Single substitutions in a nanobody against a DUF3253 domain-containing protein

The target was a DUF3253 domain-containing protein from Pseudomonadota, and the binder was a nanobody, a single antibody domain that meets its target mainly through three loops, CDR1 to CDR3.

Target sequence: MTSTRYVERILELLAQRDSGKPICPSEVLPVEERKDKVKMEEVREAARGLERKGEIEITQKGRAVDPKSIKGPIRLRLKK

Starting nanobody, the first parent: EVQLVESGGGLVQAGGSLRLSCVASGITIENNMMAWYRQPPGNERDWVATIFKEYLLYADSVKGRFTVSRDNAKNTLYLQMNSLEPEDTATYYCWDHQNGIWGQGTLVTVSS

This is the structural model for those sequences.
Amino acid sequence: MTSTRYVERILELLAQRDSGKPICPSEVLPVEERKDKVKMEEVREAARGLERKGEIEITQKGRAVDPKSIKGPIRLRLKK
Amino acid sequence: EVQLVESGGGLVQAGGSLRLSCVASGITIENNMMAWYRQPPGNERDWVATIFKEYLLYADSVKGRFTVSRDNAKNTLYLQMNSLEPEDTATYYCWDHQNGIWGQGTLVTVSS
């Protein structure tokens, strides 16, 4: 229900964050849902969709990374 | 020098319409995340609408009544406000997220 809503939520959060500052994907979900692995994967899929369109970057430790080789926590930021 | 200059505010009766403009200079707004905010008298500045590429995002209080758009050739952001209510009374500001720049604001007063 769904990836369009998650895309909008990602962009809403980024719009309200200071320029250049990232968000964590878990911020898309209410606190009580953040351990739901299915919903977290849906959020990450929404982020990958935005990244493929060149609209955001997926980063680790401040560096843009290849989504297919990622292990561990990621952050999302607007593309410059 | 980067500037955002809003215009189009004024006094309008409830149920009426206004179109606000925000002319940008010193930057190109086409690919930026651009937004309208408003500050009601005596209150904090509230988000109204955002345009970023093909994405249009609206605060719940304005969905269906307000439309954000831009004209890239004129480097101008617009806010079309329809079905205005007294609660829409505020100073409206244009915001460029990437540059961190606000406009000076344009006052909209909606009378009952």

Residues are numbered sequentially along each chain as shown. Every structure and every binding effect described here was computed; none was measured in a laboratory.

The modelled site on the target combined a greasy strip with a good deal of charge. Helix residues V7, L11, L14, A15 and L50 supplied nonpolar surface, with E8, E12 and K53 among them. Nearby loops added R17, D18, S19, G54, E55, L78 and K79. In the starting nanobody, M33 of CDR1 lay against target L11, A15 and L78. From CDR2, F52 covered target L11, E55 and L78, K53 rested on target E55, and E54 formed a salt bridge with target K53 despite having the like-charged target E55 close by. Y55 and L57 of CDR2 completed the contact with the helices. In CDR3, H97 and Q98 met the stretch from target L14 to S19, and H97 also touched target L78.

Trial 1 made the substitution Y55I in CDR2. It was computed to be strongly unfavorable, so the starting nanobody remained the parent. Y55 had packed against target V7, L11, L50 and E55, with hydrogen bonds to target K53 and E55. With I55 the model found no reliable placement, so there were no new contacts to compare. A likely reason is that isoleucine is greasy but cannot hydrogen-bond through its side chain, as tyrosine can.

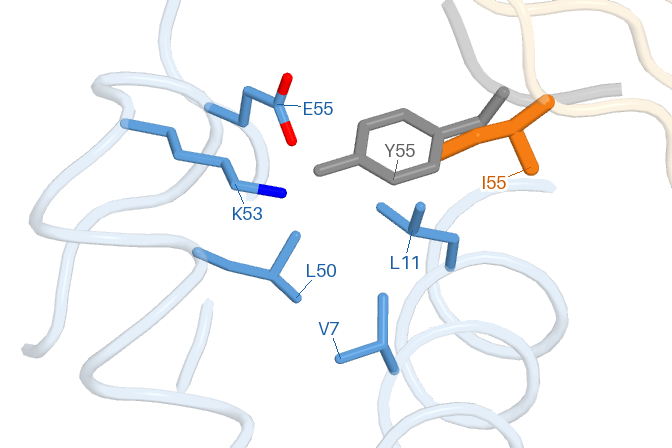
Y55I, with the old side chain in gray, the new one in orange and target residues V7, L11, L50, K53 and E55 in blue. In every panel, a dashed line is a polar contact in that particular model; the text goes by what most predictions agree on, which may be fewer bonds.

Trial 2 made the substitution Y55H at the same position. It was predicted to strengthen binding, and the nanobody carrying H55 became the parent. H55 touched fewer target residues than Y55, keeping its packing on target L11 and its hydrogen bond to target E55. Histidine is a smaller, polar ring, which may suit a spot where nonpolar and acidic residues meet, but the shorter contact list does not by itself explain the gain.

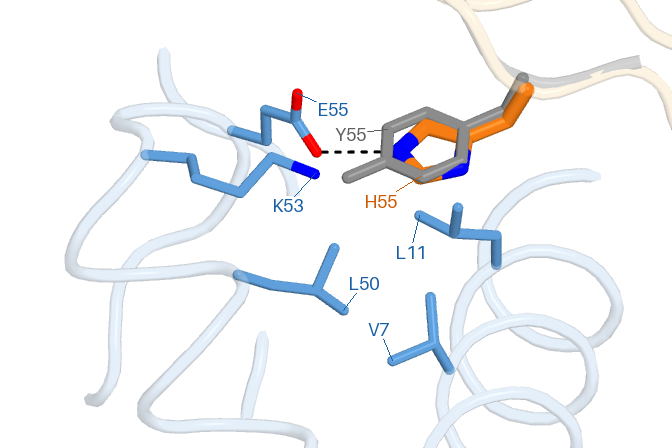
Y55H, shown with target residues V7, L11, L50, K53 and E55.

Trial 3 made the substitution L57R, also in CDR2. It scored far below the parent and was not kept. L57 had packed on target E8, L11 and E12, a leucine flanked by two acids. Arginine's positive charge might seem matched to those acids, yet the model gave no dependable pose for R57. Perhaps the charge did not make up for the lost greasy contact with target L11.

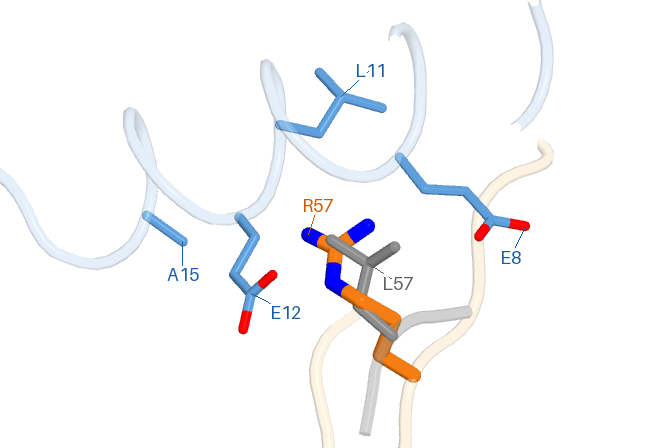
L57R, shown with target residues E8, L11, E12 and A15.

Trial 4 made the substitution L57A. It was predicted to weaken binding, and the parent stayed as it was. Where L57 had covered target E8, L11 and E12, A57 only grazed target E8. The side chain was still nonpolar but probably too short to fill the same space.

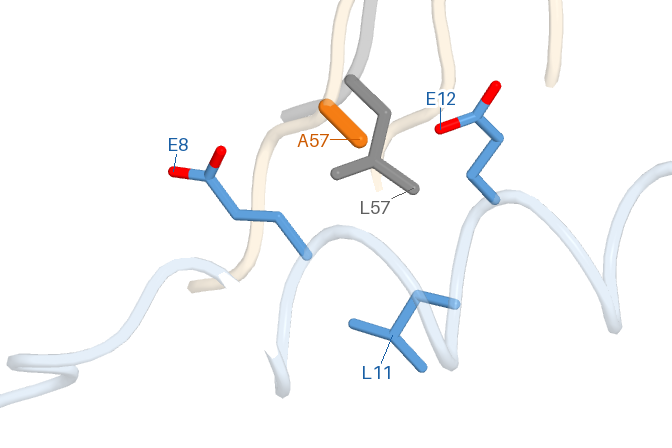
L57A, shown with target residues E8, L11 and E12.

Trial 5 made the substitution K53R in CDR2. It scored level with the parent, which was retained. Both binder K53 and its replacement R53 packed on target E55. Arginine kept the positive charge and a long side chain, which fits the lack of change.

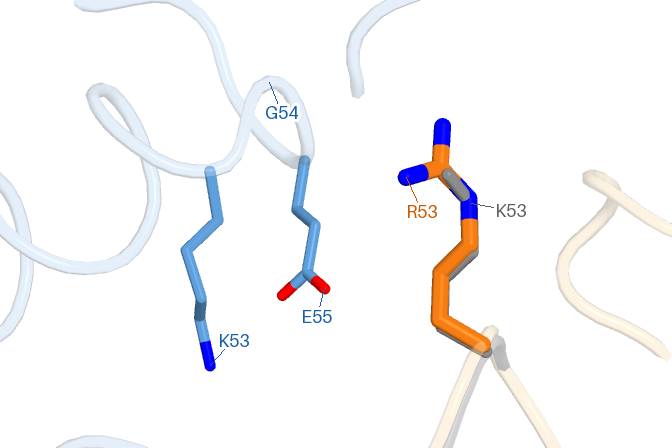
K53R, shown with target residues K53, G54 and E55.

Trial 6 made the substitution L57Y. It was computed to be highly unfavorable, and L57 was kept. The contacts of L57 with target E8, L11 and E12 had no counterpart to compare, because the complex with Y57 could not be placed with confidence. Tyrosine is larger than leucine and carries a polar group, so it may have been a poor match for this spot.

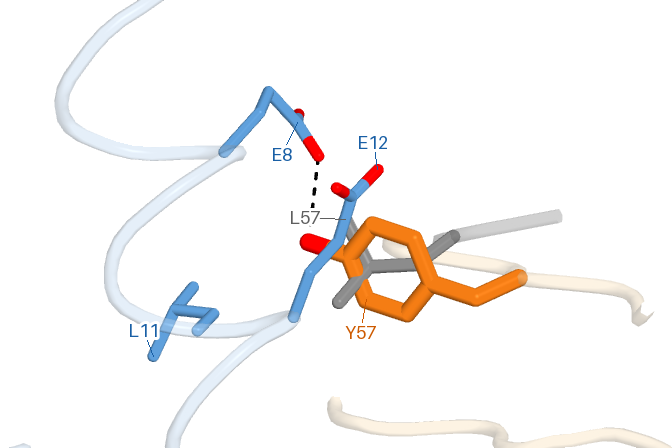
L57Y, shown with target residues E8, L11 and E12.

Trial 7 made the substitution G100L in CDR3. It was predicted to leave binding essentially unchanged, and G100 stayed in the parent. G100 had no steady contact with the target, whereas L100 packed on target S19. A greasy side chain against a small polar serine may be worth little, even though it adds a contact.

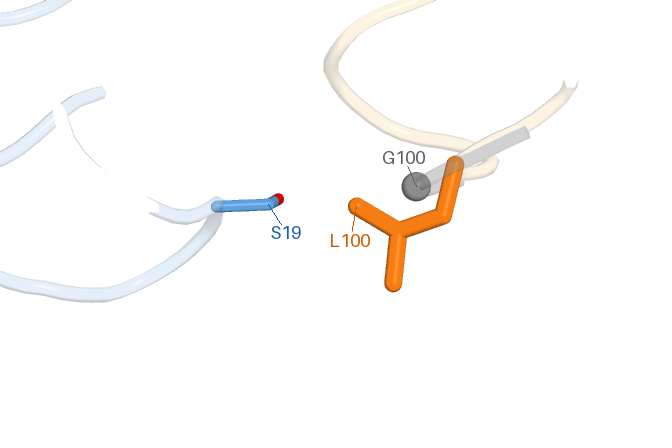
G100L, shown with target residue S19.

Trial 8 made the substitution H97G in CDR3. It scored about the same as the parent, which was not replaced. The side chain of H97 had hydrogen-bonded to the backbone of target L14 and R17 and packed on target A15, S19 and L78. G97 kept only the hydrogen bond from its own backbone to target S19. Elsewhere in the binder, M33 gained packing on target L14, W95 gained packing on target A15, and Q98 gained a hydrogen bond to the backbone of target K79. These new contacts may have offset the loss.

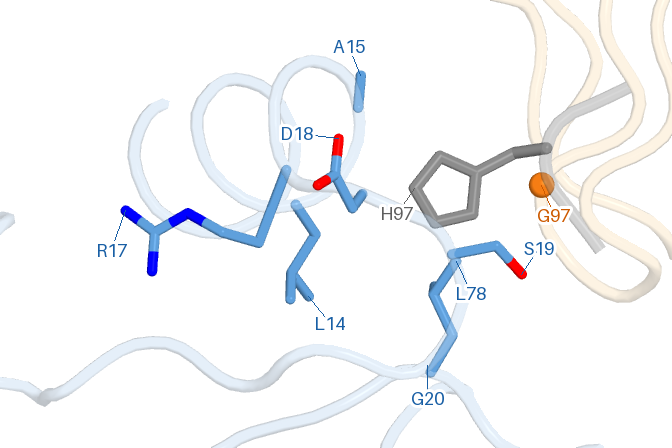
H97G, shown with target residues L14, A15, R17, D18, S19, G20 and L78.

Trial 9 made the substitution G100T. It was predicted to boost binding, and the nanobody with H55 and T100 became the parent. G100 had made no steady contact, and T100 made only a slight one with target S19. Threonine is small and polar, like the serine it approached, but so faint a contact leaves the gain largely unexplained.

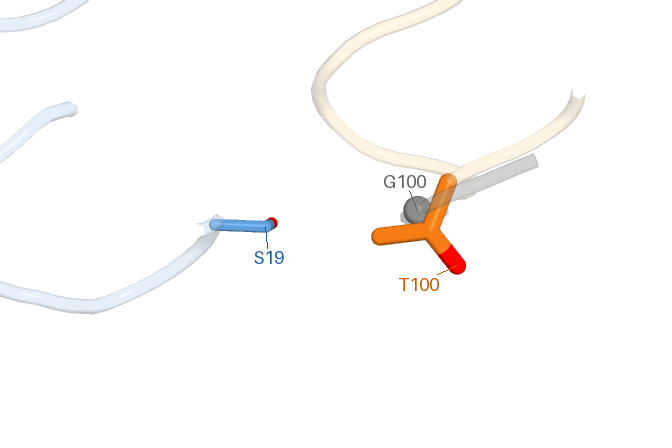
G100T, shown with target residue S19.

Trial 10 made the substitution T100Y. It scored below the parent, so T100 stayed. The light touch on target S19 became a light touch on both target D18 and S19. Tyrosine's extra bulk therefore brought almost no added contact, which may be why it did not pay.

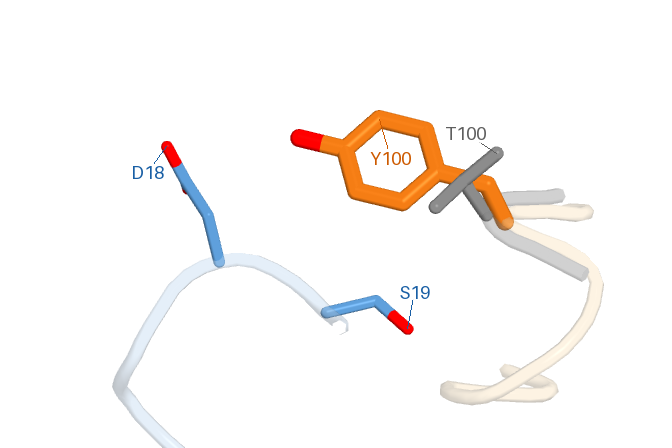
T100Y, shown with target residues D18 and S19.

Trial 11 made the substitution K53F in CDR2. It was computed to be favorable, and the nanobody with F53, H55 and T100 became the parent. Binder K53 and F53 both packed on target E55, so the direct contact looked alike on paper. The new model also contained a hydrogen bond from the backbone of Q98 to target S19 that the parent's model had lacked. The result suggests that an aromatic ring can serve at this position without the positive charge.

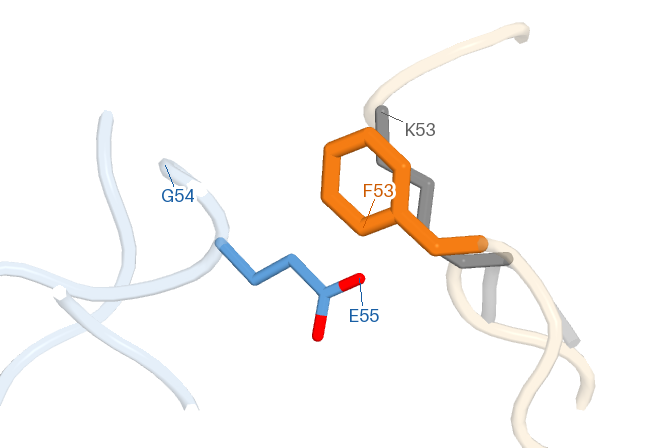
K53F, shown with target residues G54 and E55.

Trial 12 made the substitution Q98W in CDR3. It was predicted to diminish binding, and Q98 was retained. The backbone hydrogen bond to target S19 survived, and W98 added packing on target L78 and K80. In the same model, however, M33 lost its packing on target L11 and H97 lost its packing on target L78. The large side chain probably gained its contacts at its neighbors' expense.

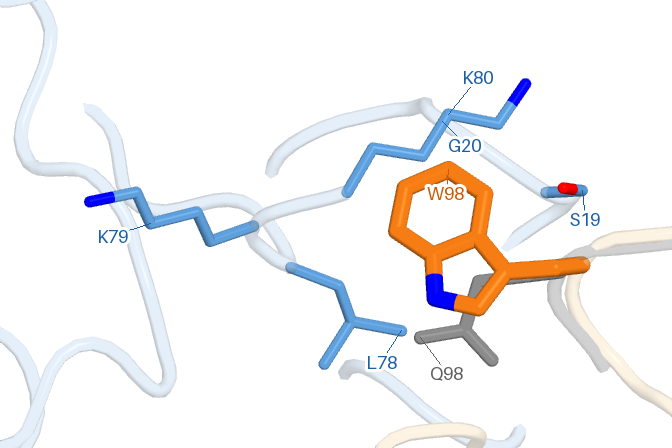
Q98W, shown with target residues S19, G20, L78, K79 and K80.

Trial 13 made the substitution H97S. It scored far below the parent, and H97 was kept. In this parent, the H97 side chain hydrogen-bonded to the backbone of target L14, A15 and R17 and packed on target A15, S19 and L78. S97 retained only its backbone hydrogen bond to target S19. W95 gained packing on target A15, and Q98 a hydrogen bond to the backbone of target K79. Much the same exchange had cost nothing with H97G in an earlier parent, so the contacts do not explain the size of this drop.

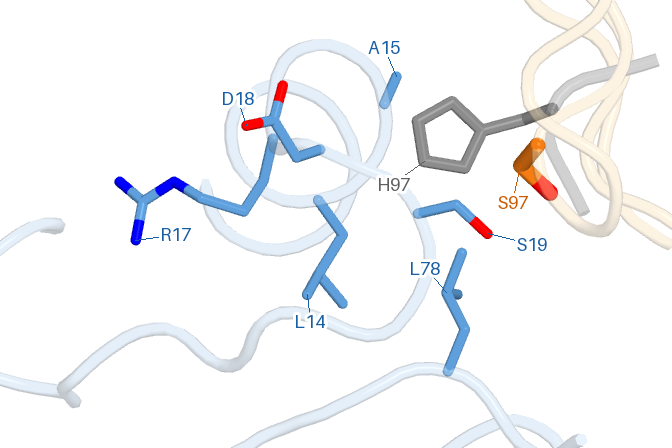
H97S, shown with target residues L14, A15, R17, D18, S19 and L78.

Trial 14 made the substitution F53L. It was predicted to weaken binding, leaving F53 in place. Both side chains packed on target E55. Leucine is nonpolar like phenylalanine but lacks the aromatic ring, which may be what counted.

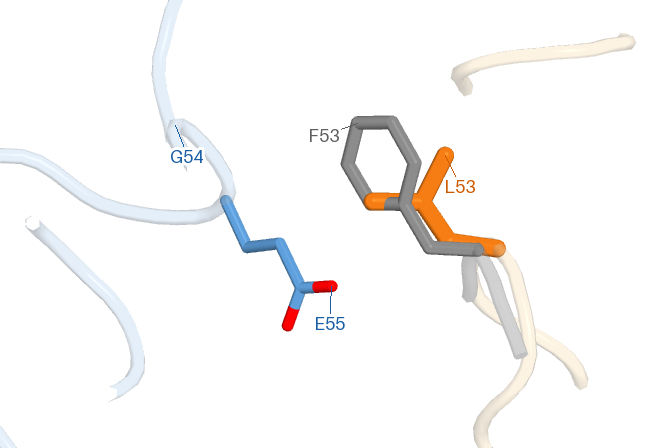
F53L, shown with target residues G54 and E55.

Trial 15 made the substitution F53G. It was computed to be severely unfavorable, and the parent was unchanged. F53 had packed on target E55, while G53 scarcely reached it. With no side chain, glycine had little to offer there.

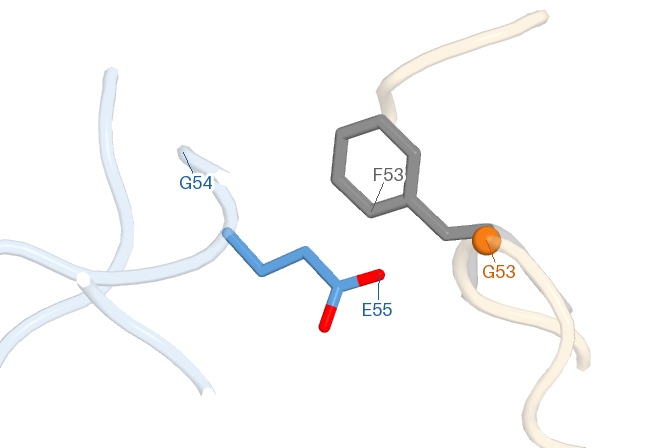
F53G, shown with target residues G54 and E55.

Trial 16 made the substitution F52R in CDR2. It was predicted to weaken binding greatly, so F52 stayed. F52 had packed on target L11, E55 and L78, and no trustworthy pose emerged with R52. A charged side chain was probably a poor replacement for an aromatic one facing two leucines, even with target E55 nearby.

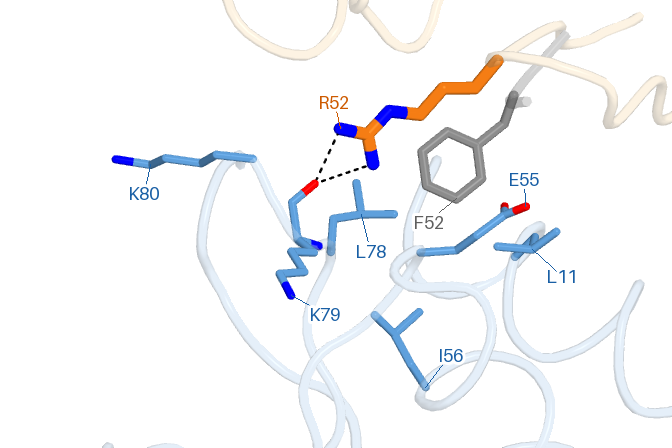
F52R, shown with target residues L11, E55, I56, L78, K79 and K80.

Trial 17 made the substitution F53Y. It scored on a par with the parent, which was kept. F53 and Y53 both packed on target E55. Tyrosine preserved the aromatic ring, and its added hydroxyl made no clear difference.

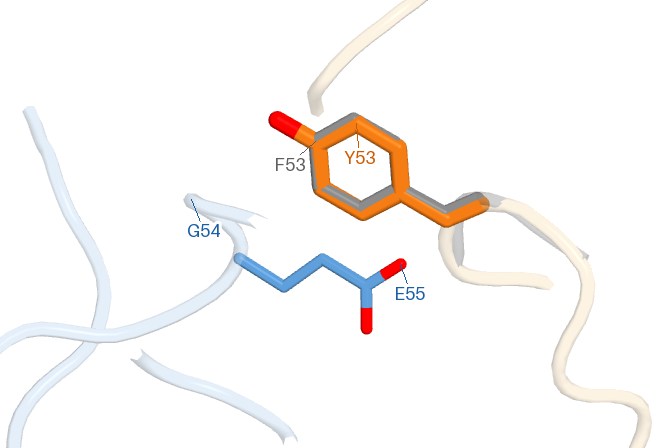
F53Y, shown with target residues G54 and E55.

The last parent, which differed from the starting nanobody by Y55H, G100T and K53F, was the best design overall and was predicted to bind far more strongly than the start. In its confidently modelled interface, H55 packed on target L11 and L50 and hydrogen-bonded to target E55.

Final nanobody: EVQLVESGGGLVQAGGSLRLSCVASGITIENNMMAWYRQPPGNERDWVATIFFEHLLYADSVKGRFTVSRDNAKNTLYLQMNSLEPEDTATYYCWDHQNTIWGQGTLVTVSS

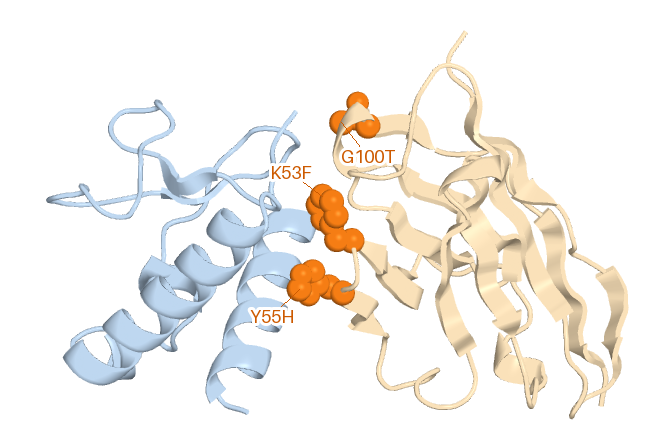
The whole final complex, with the target in pale blue, the binder in pale orange and the side chains that differ from the start as orange spheres.

Taken together, the predictions favor a binder that covers the target's greasy strip and meets the charges around it selectively. Position 57 carries much of the helix contact and favors leucine over alanine, tyrosine or arginine, so both trimming it and adding charge are best avoided. Position 52 favors phenylalanine over arginine, the only alternative tried. At position 55, a polar ring suits the ground between target L11 and E55, with histidine preferred to tyrosine and isoleucine strongly disfavored.

Position 53, against target E55, favors an aromatic side chain. Phenylalanine and tyrosine were predicted to be equivalent, lysine and leucine less favorable, and glycine much worse. In CDR3, position 100 favors a small polar threonine, for reasons the contacts leave open, while leucine offered nothing over glycine and tyrosine scored below threonine. Position 98 is better left as glutamine than filled with a bulky tryptophan that may disturb its neighbors. Histidine is the safer choice at position 97, though with less certainty, since glycine was tolerated in one parent and serine was strongly disfavored in another. Finally, the salt bridge between binder E54 and target K53 was present in both the starting and final models, but no substitution tested its worth.